# Fitting a nanobody to a PfkB-family carbohydrate kinase

How do you grip a surface where greasy side chains sit among charges and polar backbone groups? Covering the grease pays, but any polar group stripped of water needs a new partner. That is the problem at this site, a patch of strands, loop and flanking helices on a bacterial carbohydrate kinase PfkB domain-containing protein.

Our target: MKKIETIEDMDKYGKKIIEMGAQNAIVSYGKKGSMFFSKDGHSYISEEIHVNEVVNSVACRDAMISGFIGTLARTSDTLEAYKVAVAAATATAEVLDLPTREEIEKIIPKVVINQFS

Our starting nanobody: DVQLVESGGGLVNPGGSLRLSCAASGRTSSNDPMGWFRQAPGKEREFVVAIIREDFTKDAVSLEGRFTISRDNAKNTVYLQINSLRPEDTAVYYCASRRPGGVGDPRDEGGYDYWGQGTLVTVSS

Folding the sequences together gives this model.
Amino acid sequence: MKKIETIEDMDKYGKKIIEMGAQNAIVSYGKKGSMFFSKDGHSYISEEIHVNEVVNSVACRDAMISGFIGTLARTSDTLEAYKVAVAAATATAEVLDLPTREEIEKIIPKVVINQFS
Amino acid sequence: DVQLVESGGGLVNPGGSLRLSCAASGRTSSNDPMGWFRQAPGKEREFVVAIIREDFTKDAVSLEGRFTISRDNAKNTVYLQINSLRPEDTAVYYCASRRPGGVGDPRDEGGYDYWGQGTLVTVSS
Repeated sequence: MKKIETIEDMDKYGKKIIEMGAQNAIVSYGKKGSMFFSKDGHSYISEEIHVNEVVNSVACRDAMISGFIGTLARTSDTLEAYKVAVAAATATAEVLDLPTREEIEKIIPKVVINQFS
Repeated sequence: DVQLVESGGGLVNPGGSLRLSCAASGRTSSNDPMGWFRQAPGKEREFVVAIIREDFTKDAVSLEGRFTISRDNAKNTVYLQINSLRPEDTAVYYCASRRPGGVGDPRDEGGYDYWGQGTLVTVSS
């Protein structure tokens, strides 16, 4: 299986997931960030996570999923949900333990998301 | 607040090259998306090229790759390299930056919060 190495590879992979029936997809790219794919055909990319190393990548992924699902259920706004997901993953990468809600909330306004396609 | 100052514009011959500079000062970050736009006489301002991340730039397809953006974080400066200049490239070129935070489309003027004064490029006919 070809390794996903570029943003263009991630875009193709994520769009395929949507094409297969998913309503939303987040594709994580380690400390290089993530991409979000909506069923309307647009894709979005987050900024890189600037830390020396990601201490627990599983915890970051879990935080991202939890942040996304929780925010989507509360607001029904997929881009806001993705923004919170990125903030949660970033906060988790910066600490050894689980981040608090307050730590995540401080990061949310700093999250930069750009439409890729 | 961010201040953007473009420089490097001038009169050039067709087929020539020119490098524009955009110096950023104030509250800046190496992660800020930055872009170049241009406005020809009598026309709407149009997207040229943007740098969103070190590994992600986006350019206007109609410009056929003649416009290249680069960034020097040590100098807080973004460059626009223009090659194979044509008379239709005559325009005022604007640098733009988006503050940290938010969701935007780097091809839209609305995705940028700060703008420079512009620098005029004239390509002789």

Every structure and binding effect here comes from computation, not measurement. Numbering runs sequentially along each chain, without an antibody scheme. All mutations are in the nanobody, and each variant is compared with the parent sequence, the best design up to that point.

## R98Q

We begin in CDR3 with R98Q, a large predicted loss. In the parent, R98 hydrogen-bonds to target N114. Glutamine can also donate hydrogen bonds, but it is shorter and uncharged, so reach or charge may matter. The variant has no reliable pose to tell us which.

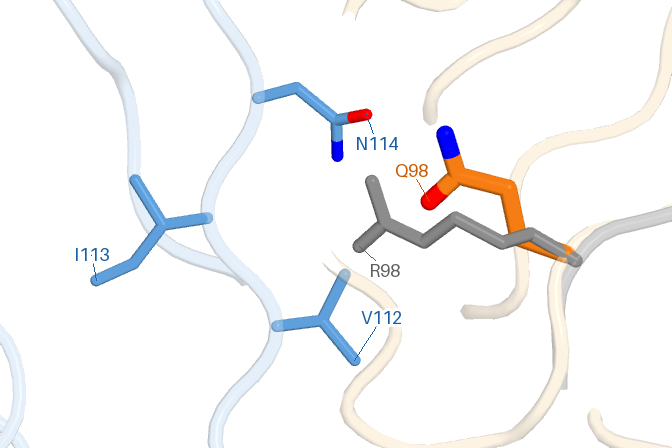
R98Q overlaid on the parent's pose near target V112, I113 and N114, with the old side chain gray, the new one orange and target residues blue. In every panel, a dashed line is a polar contact in that particular model; the description keeps to bonds found in a majority of the models.

## V103I and G104D

Together, V103I and G104D are predicted to destabilize the complex severely. In CDR3, V103 rests against target Y44 and I113, while G104 pairs backbone to backbone with target I113 and Q115. Extra bulk or charge could disrupt that close fit, but we have no dependable pose and cannot separate the mutations.

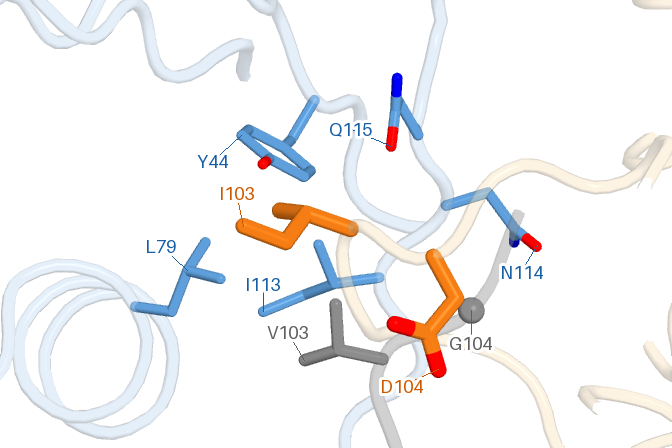
V103I and G104D overlaid on the parent's pose near target Y44, I113 and Q115.

## P33K and R53S

With P33K and R53S, predicted affinity is far lower. P33, in CDR1, lies against target V112. R53, in CDR2, touches target I45 and E48, forms a salt bridge with E48, and hydrogen-bonds to the target backbone at K32 and S46. No convincing pose emerges; either the charge beside valine or the shortened side chain could be responsible.

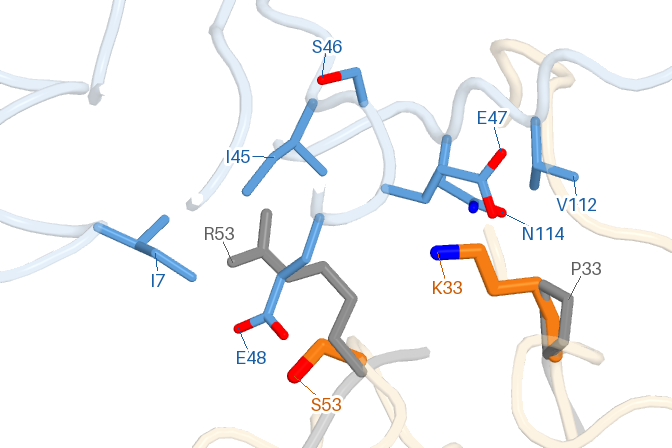
P33K and R53S overlaid on the parent's pose near target I45, E48 and V112.

## P33I

P33I alone also brings a large predicted loss. Isoleucine ought to suit the hydrophobic target V112, yet the model cannot place this variant confidently. Perhaps proline's compact ring, or its restraint on CDR1, matters more than greasiness.

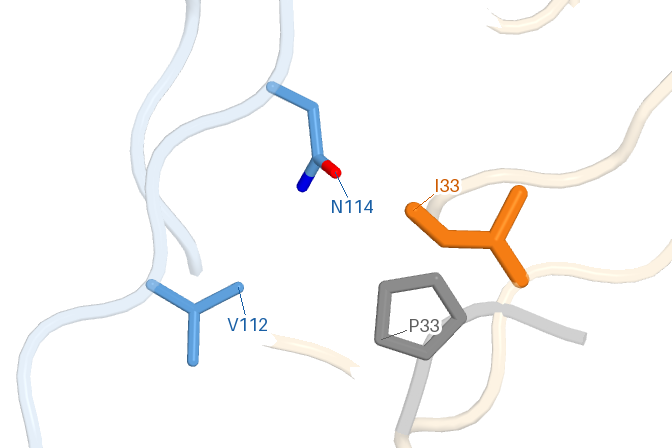
P33I with target V112 and N114.

## R53F and E54A

The CDR2 pair R53F and E54A is predicted to stabilize the complex. F53 gives up arginine's salt bridge and hydrogen bonds and lies against target I45, S46 and E47. A54 makes no lasting contact, but removes a negative charge near target E48. Better packing, less repulsion or both could explain the result.

Elsewhere, the backbone of nanobody G101 gains a hydrogen bond to target K83, while the bonds from nanobody N31 to target H50 and from nanobody G102 to target V111 disappear. Both mutations enter the parent sequence.

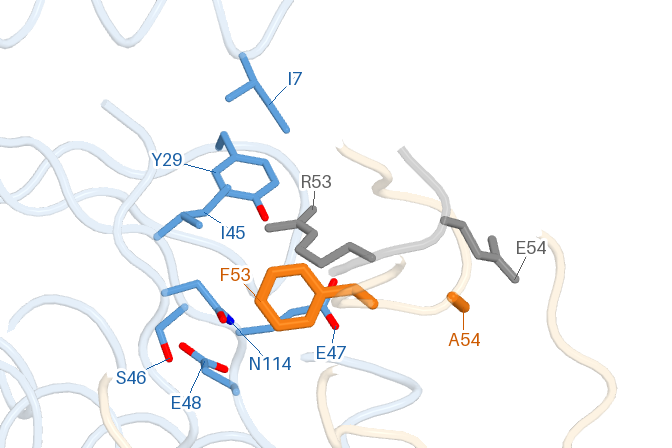
R53F and E54A with target I45, S46, E47 and E48.

## F56W and D105Y

Combining F56W with D105Y gives much lower predicted affinity. F56, in CDR2, nestles against target I7, I45 and F116, and D105, in CDR3, touches target Q115. Both replacements are larger and may crowd the interface, though without a trustworthy pose we cannot blame either one.

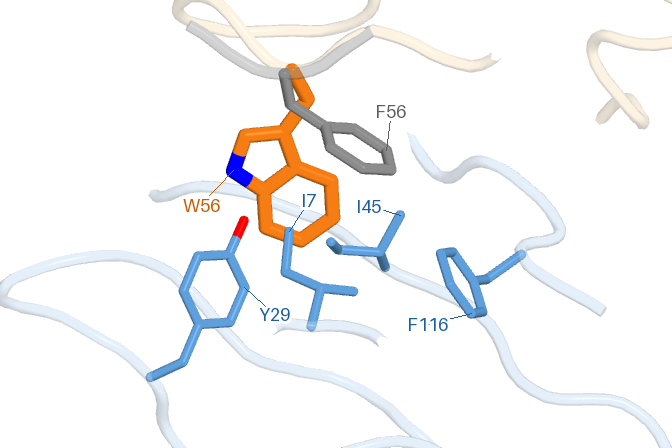
F56W overlaid on the parent's pose near target I7, I45 and F116.

## F56H and R98D

A large predicted loss follows from F56H with R98D, and the pose is uncertain. Histidine brings a more polar ring to the hydrophobic patch that F56 covers. Aspartate shortens and reverses the charge of R98, which in this parent hydrogen-bonds to target N114 and the target I113 backbone. Either could be costly.

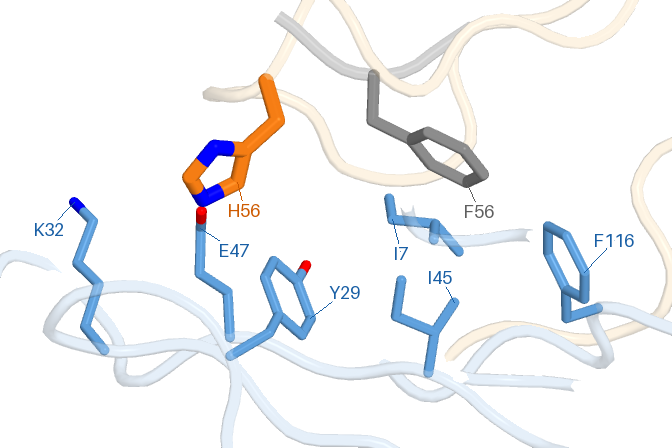
F56H overlaid on the parent's pose near target I7, I45 and F116.

## K58Y

Predicted affinity is higher with K58Y in CDR2. Lysine hydrogen-bonds to the target backbone at F116; tyrosine bonds at Q115 instead. Nanobody R107 now bonds to the target F116 backbone, and nanobody F53 adds contact with target V112. The stiffer side chain may help organize contacts along this strand. We carry Y58 forward.

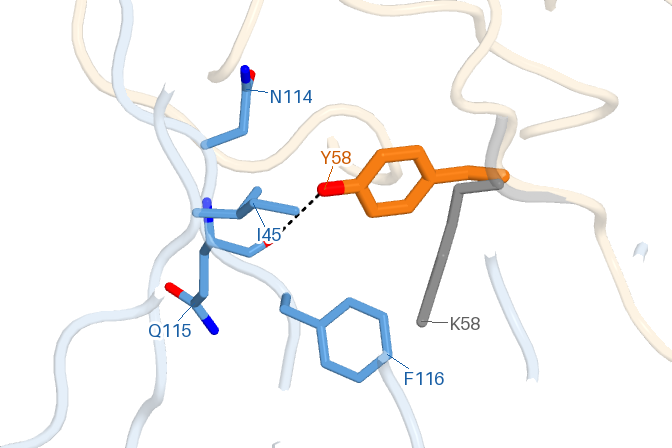
K58Y with target N114, Q115 and F116.

## T57W and G104H

T57W and G104H together are predicted to destabilize the complex greatly. T57, in CDR2, only grazes target M1 and I4, whereas G104 lies backbone to backbone with target I113 and Q115. Crowding at G104 is a plausible cause, but the pose is unresolved and tryptophan may contribute.

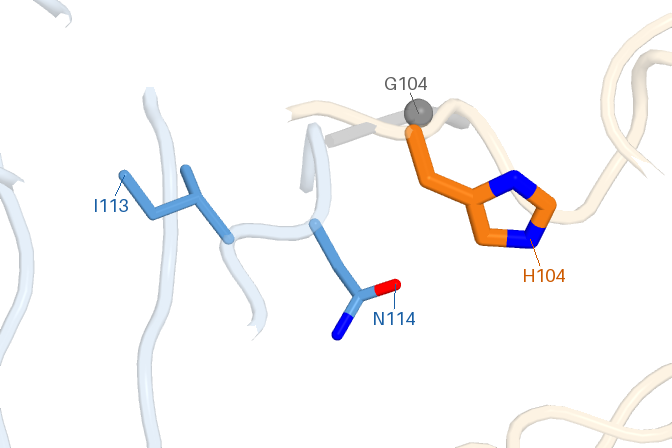
G104H with target I113 and N114.

## G104A

For G104A, the predicted loss is large. A single methyl group is enough to leave us without a reliable pose. Glycine's pairing with target I113 and Q115 probably requires either very close approach or backbone angles that other residues resist.

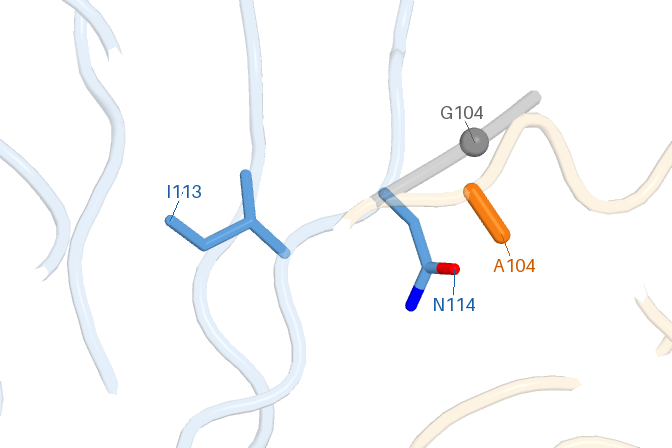
G104A with target I113 and N114.

## F56Y and G102S

F56Y with G102S yields a predicted gain. Y56 keeps the ring's contacts with target I7 and F116, loses target I4 and I45, and both touches and hydrogen-bonds to target E8. A hydroxyl suits this border between grease and charge. In CDR3, S102 loses glycine's backbone bond to target I113 and only brushes target K83 and V111 through I113. We cannot divide the credit, and both mutations join the parent sequence.

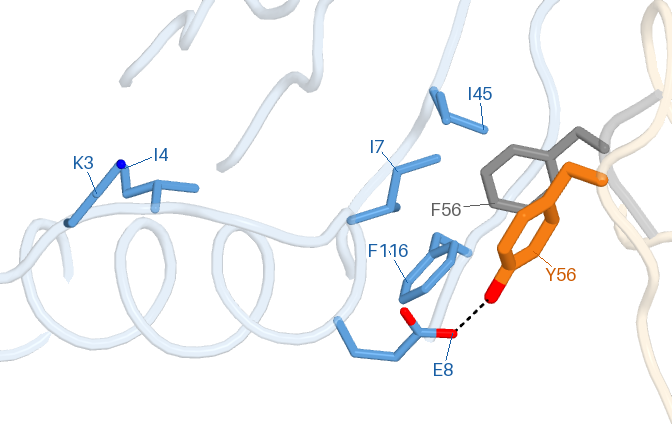
F56Y with target I7, E8, I45 and F116.

## R98P and D108T

Predicted affinity is much lower for R98P with D108T, both in CDR3. Proline cannot reproduce arginine's hydrogen bonds to target I113 and N114, while D108 has no persistent target contact to lose. That points toward R98P, although this pair, lacking a credible pose, cannot settle it.

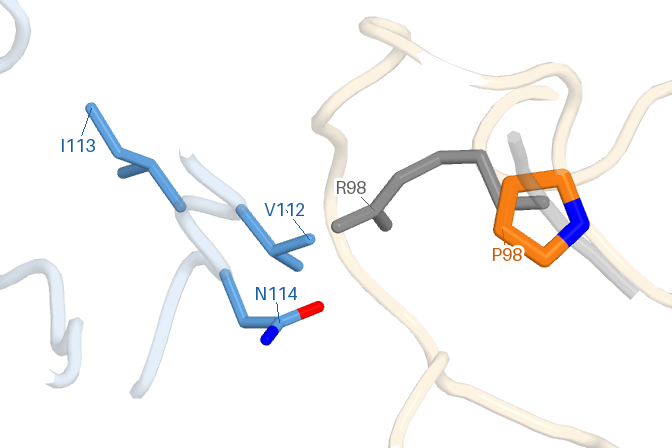
R98P overlaid on the parent's pose near target V112, I113 and N114.

## D32Y and R98P

D32Y alongside R98P is likewise predicted to destabilize the complex severely, with no well-defined pose. D32, in CDR1, makes no stable target contact. Whatever tyrosine offers there does not make up for a proline in place of the arginine that bonds to target I113 and N114.

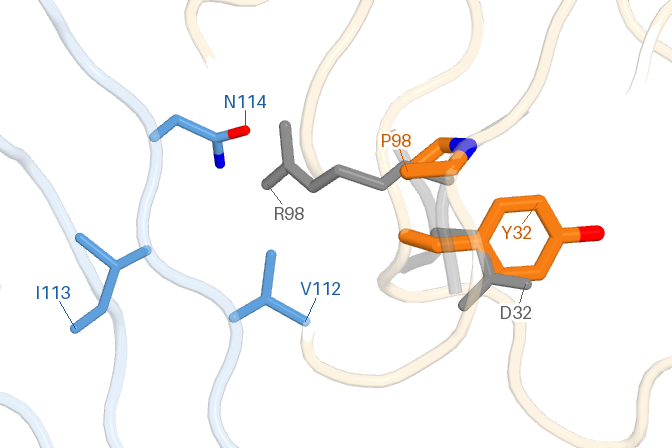
D32Y and R98P overlaid on the parent's pose near target V112, I113 and N114.

## R98P and D105N

Pairing R98P with D105N produces another large predicted loss. Asparagine preserves roughly the shape of D105, which touches target Q115, but drops its charge. The model finds no secure placement, and the missing arginine is again a suspect.

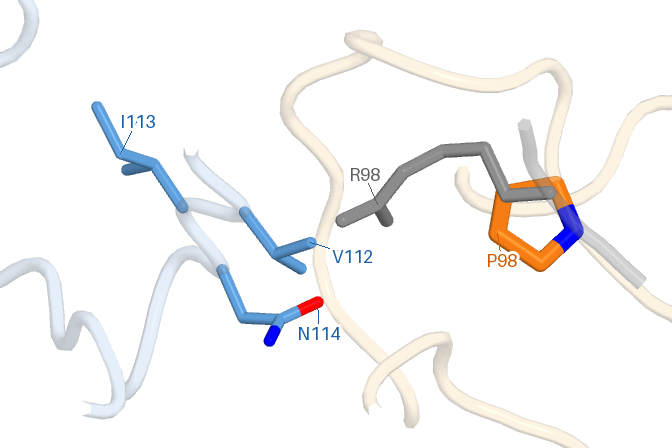
R98P with target V112, I113 and N114.

## Y58P and G101R

With Y58P and G101R, predicted affinity falls steeply. In this parent, Y58 bonds to the target Q115 backbone and leans on target F116. The backbone of G101, in CDR3, bonds to target K83, P109 and V111. Proline removes the aromatic side chain, and arginine brings bulk and positive charge near the target's lysine. Either might explain why no clear pose remains.

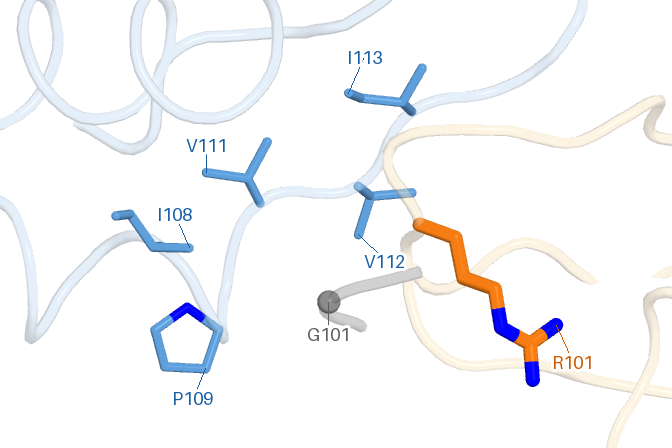
G101R overlaid on the parent's pose near target P109, V111 and I113.

## R98P

By itself, R98P gives a large predicted loss and no dependable pose, so it is sufficient to account for the paired variants containing it. Proline may distort CDR3, but glutamine also fares badly here. The shared explanation is probably the loss of arginine's long, charged hydrogen-bond donor beside target N114.

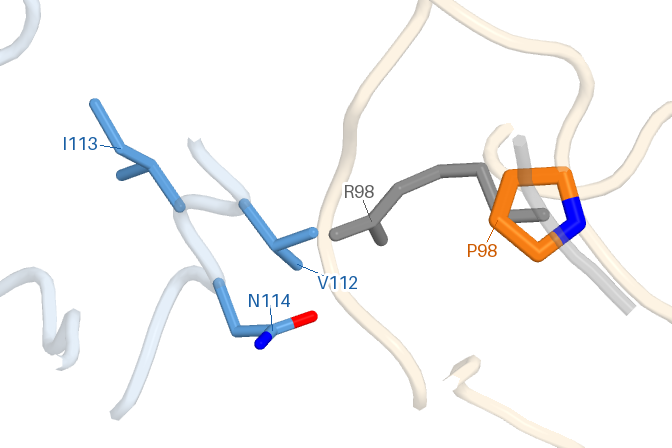
R98P overlaid on the parent's pose near target V112, I113 and N114.

## G104I

G104I is predicted to destabilize the complex greatly, leaving its pose in doubt. If alanine already disturbs the backbone pairing with target I113 and Q115, branched isoleucine is unlikely to fit. Every replacement tried here is consistent with a need for glycine.

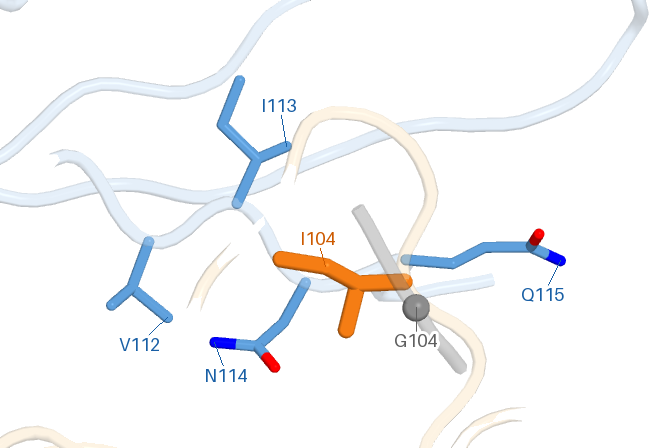
G104I overlaid on the parent's pose near target I113, N114 and Q115.

## Y56M

Y56M leaves predicted affinity essentially unchanged. Methionine keeps contact with target I7 and picks up target I45, while giving up target F116 and E8, including the hydrogen bond. Flexible hydrophobic packing apparently compensates, so neither the ring nor that bond seems essential. The parent sequence keeps Y56.

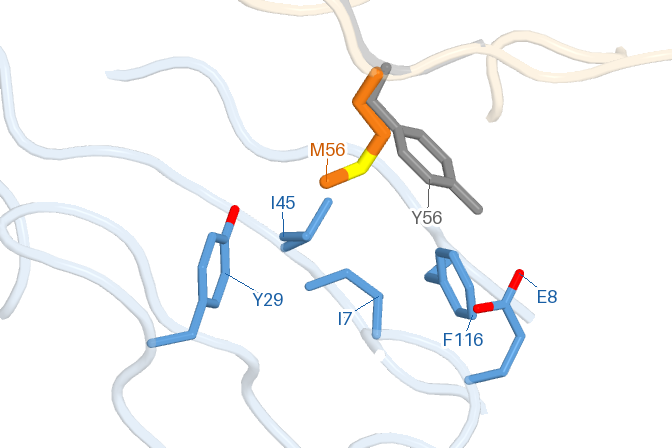
Y56M with target I7, E8, I45 and F116.

## What this target asks of a binder

The best design carries R53F, E54A, F56Y, K58Y and G102S. Its predicted affinity is far higher than at the start, and its interface is modelled with confidence.

Its sequence: DVQLVESGGGLVNPGGSLRLSCAASGRTSSNDPMGWFRQAPGKEREFVVAIIFADYTYDAVSLEGRFTISRDNAKNTVYLQINSLRPEDTAVYYCASRRPGSVGDPRDEGGYDYWGQGTLVTVSS

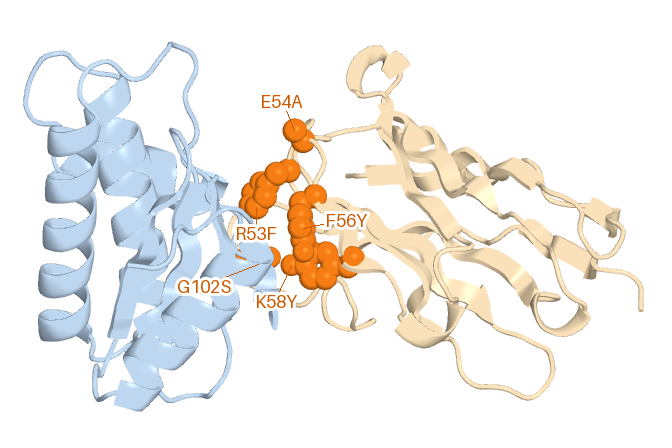
The whole final complex, with the target pale blue, the nanobody pale orange and side chains that differ from the start as orange spheres.

The predictions favor a CDR3 that runs backbone to backbone along the target from P109 to Q115. In the nanobody, that means keeping glycine at 104, probably also at 101, and arginine at 98 to reach target I113 and N114. Nanobody P33 is preferred against target V112. V103 covers target Y44 and I113, though it is never tested alone.

In CDR2, they favor phenylalanine at 53 against target I45 through E47, together with alanine at 54. Position 56 accepts tyrosine or methionine against target I7, and tyrosine at 58 supplies a hydrogen bond to the target Q115 backbone.

They argue against any added side chain at nanobody position 104, replacing R98, exchanging P33 for isoleucine and, more tentatively, placing negative charge beside target E48.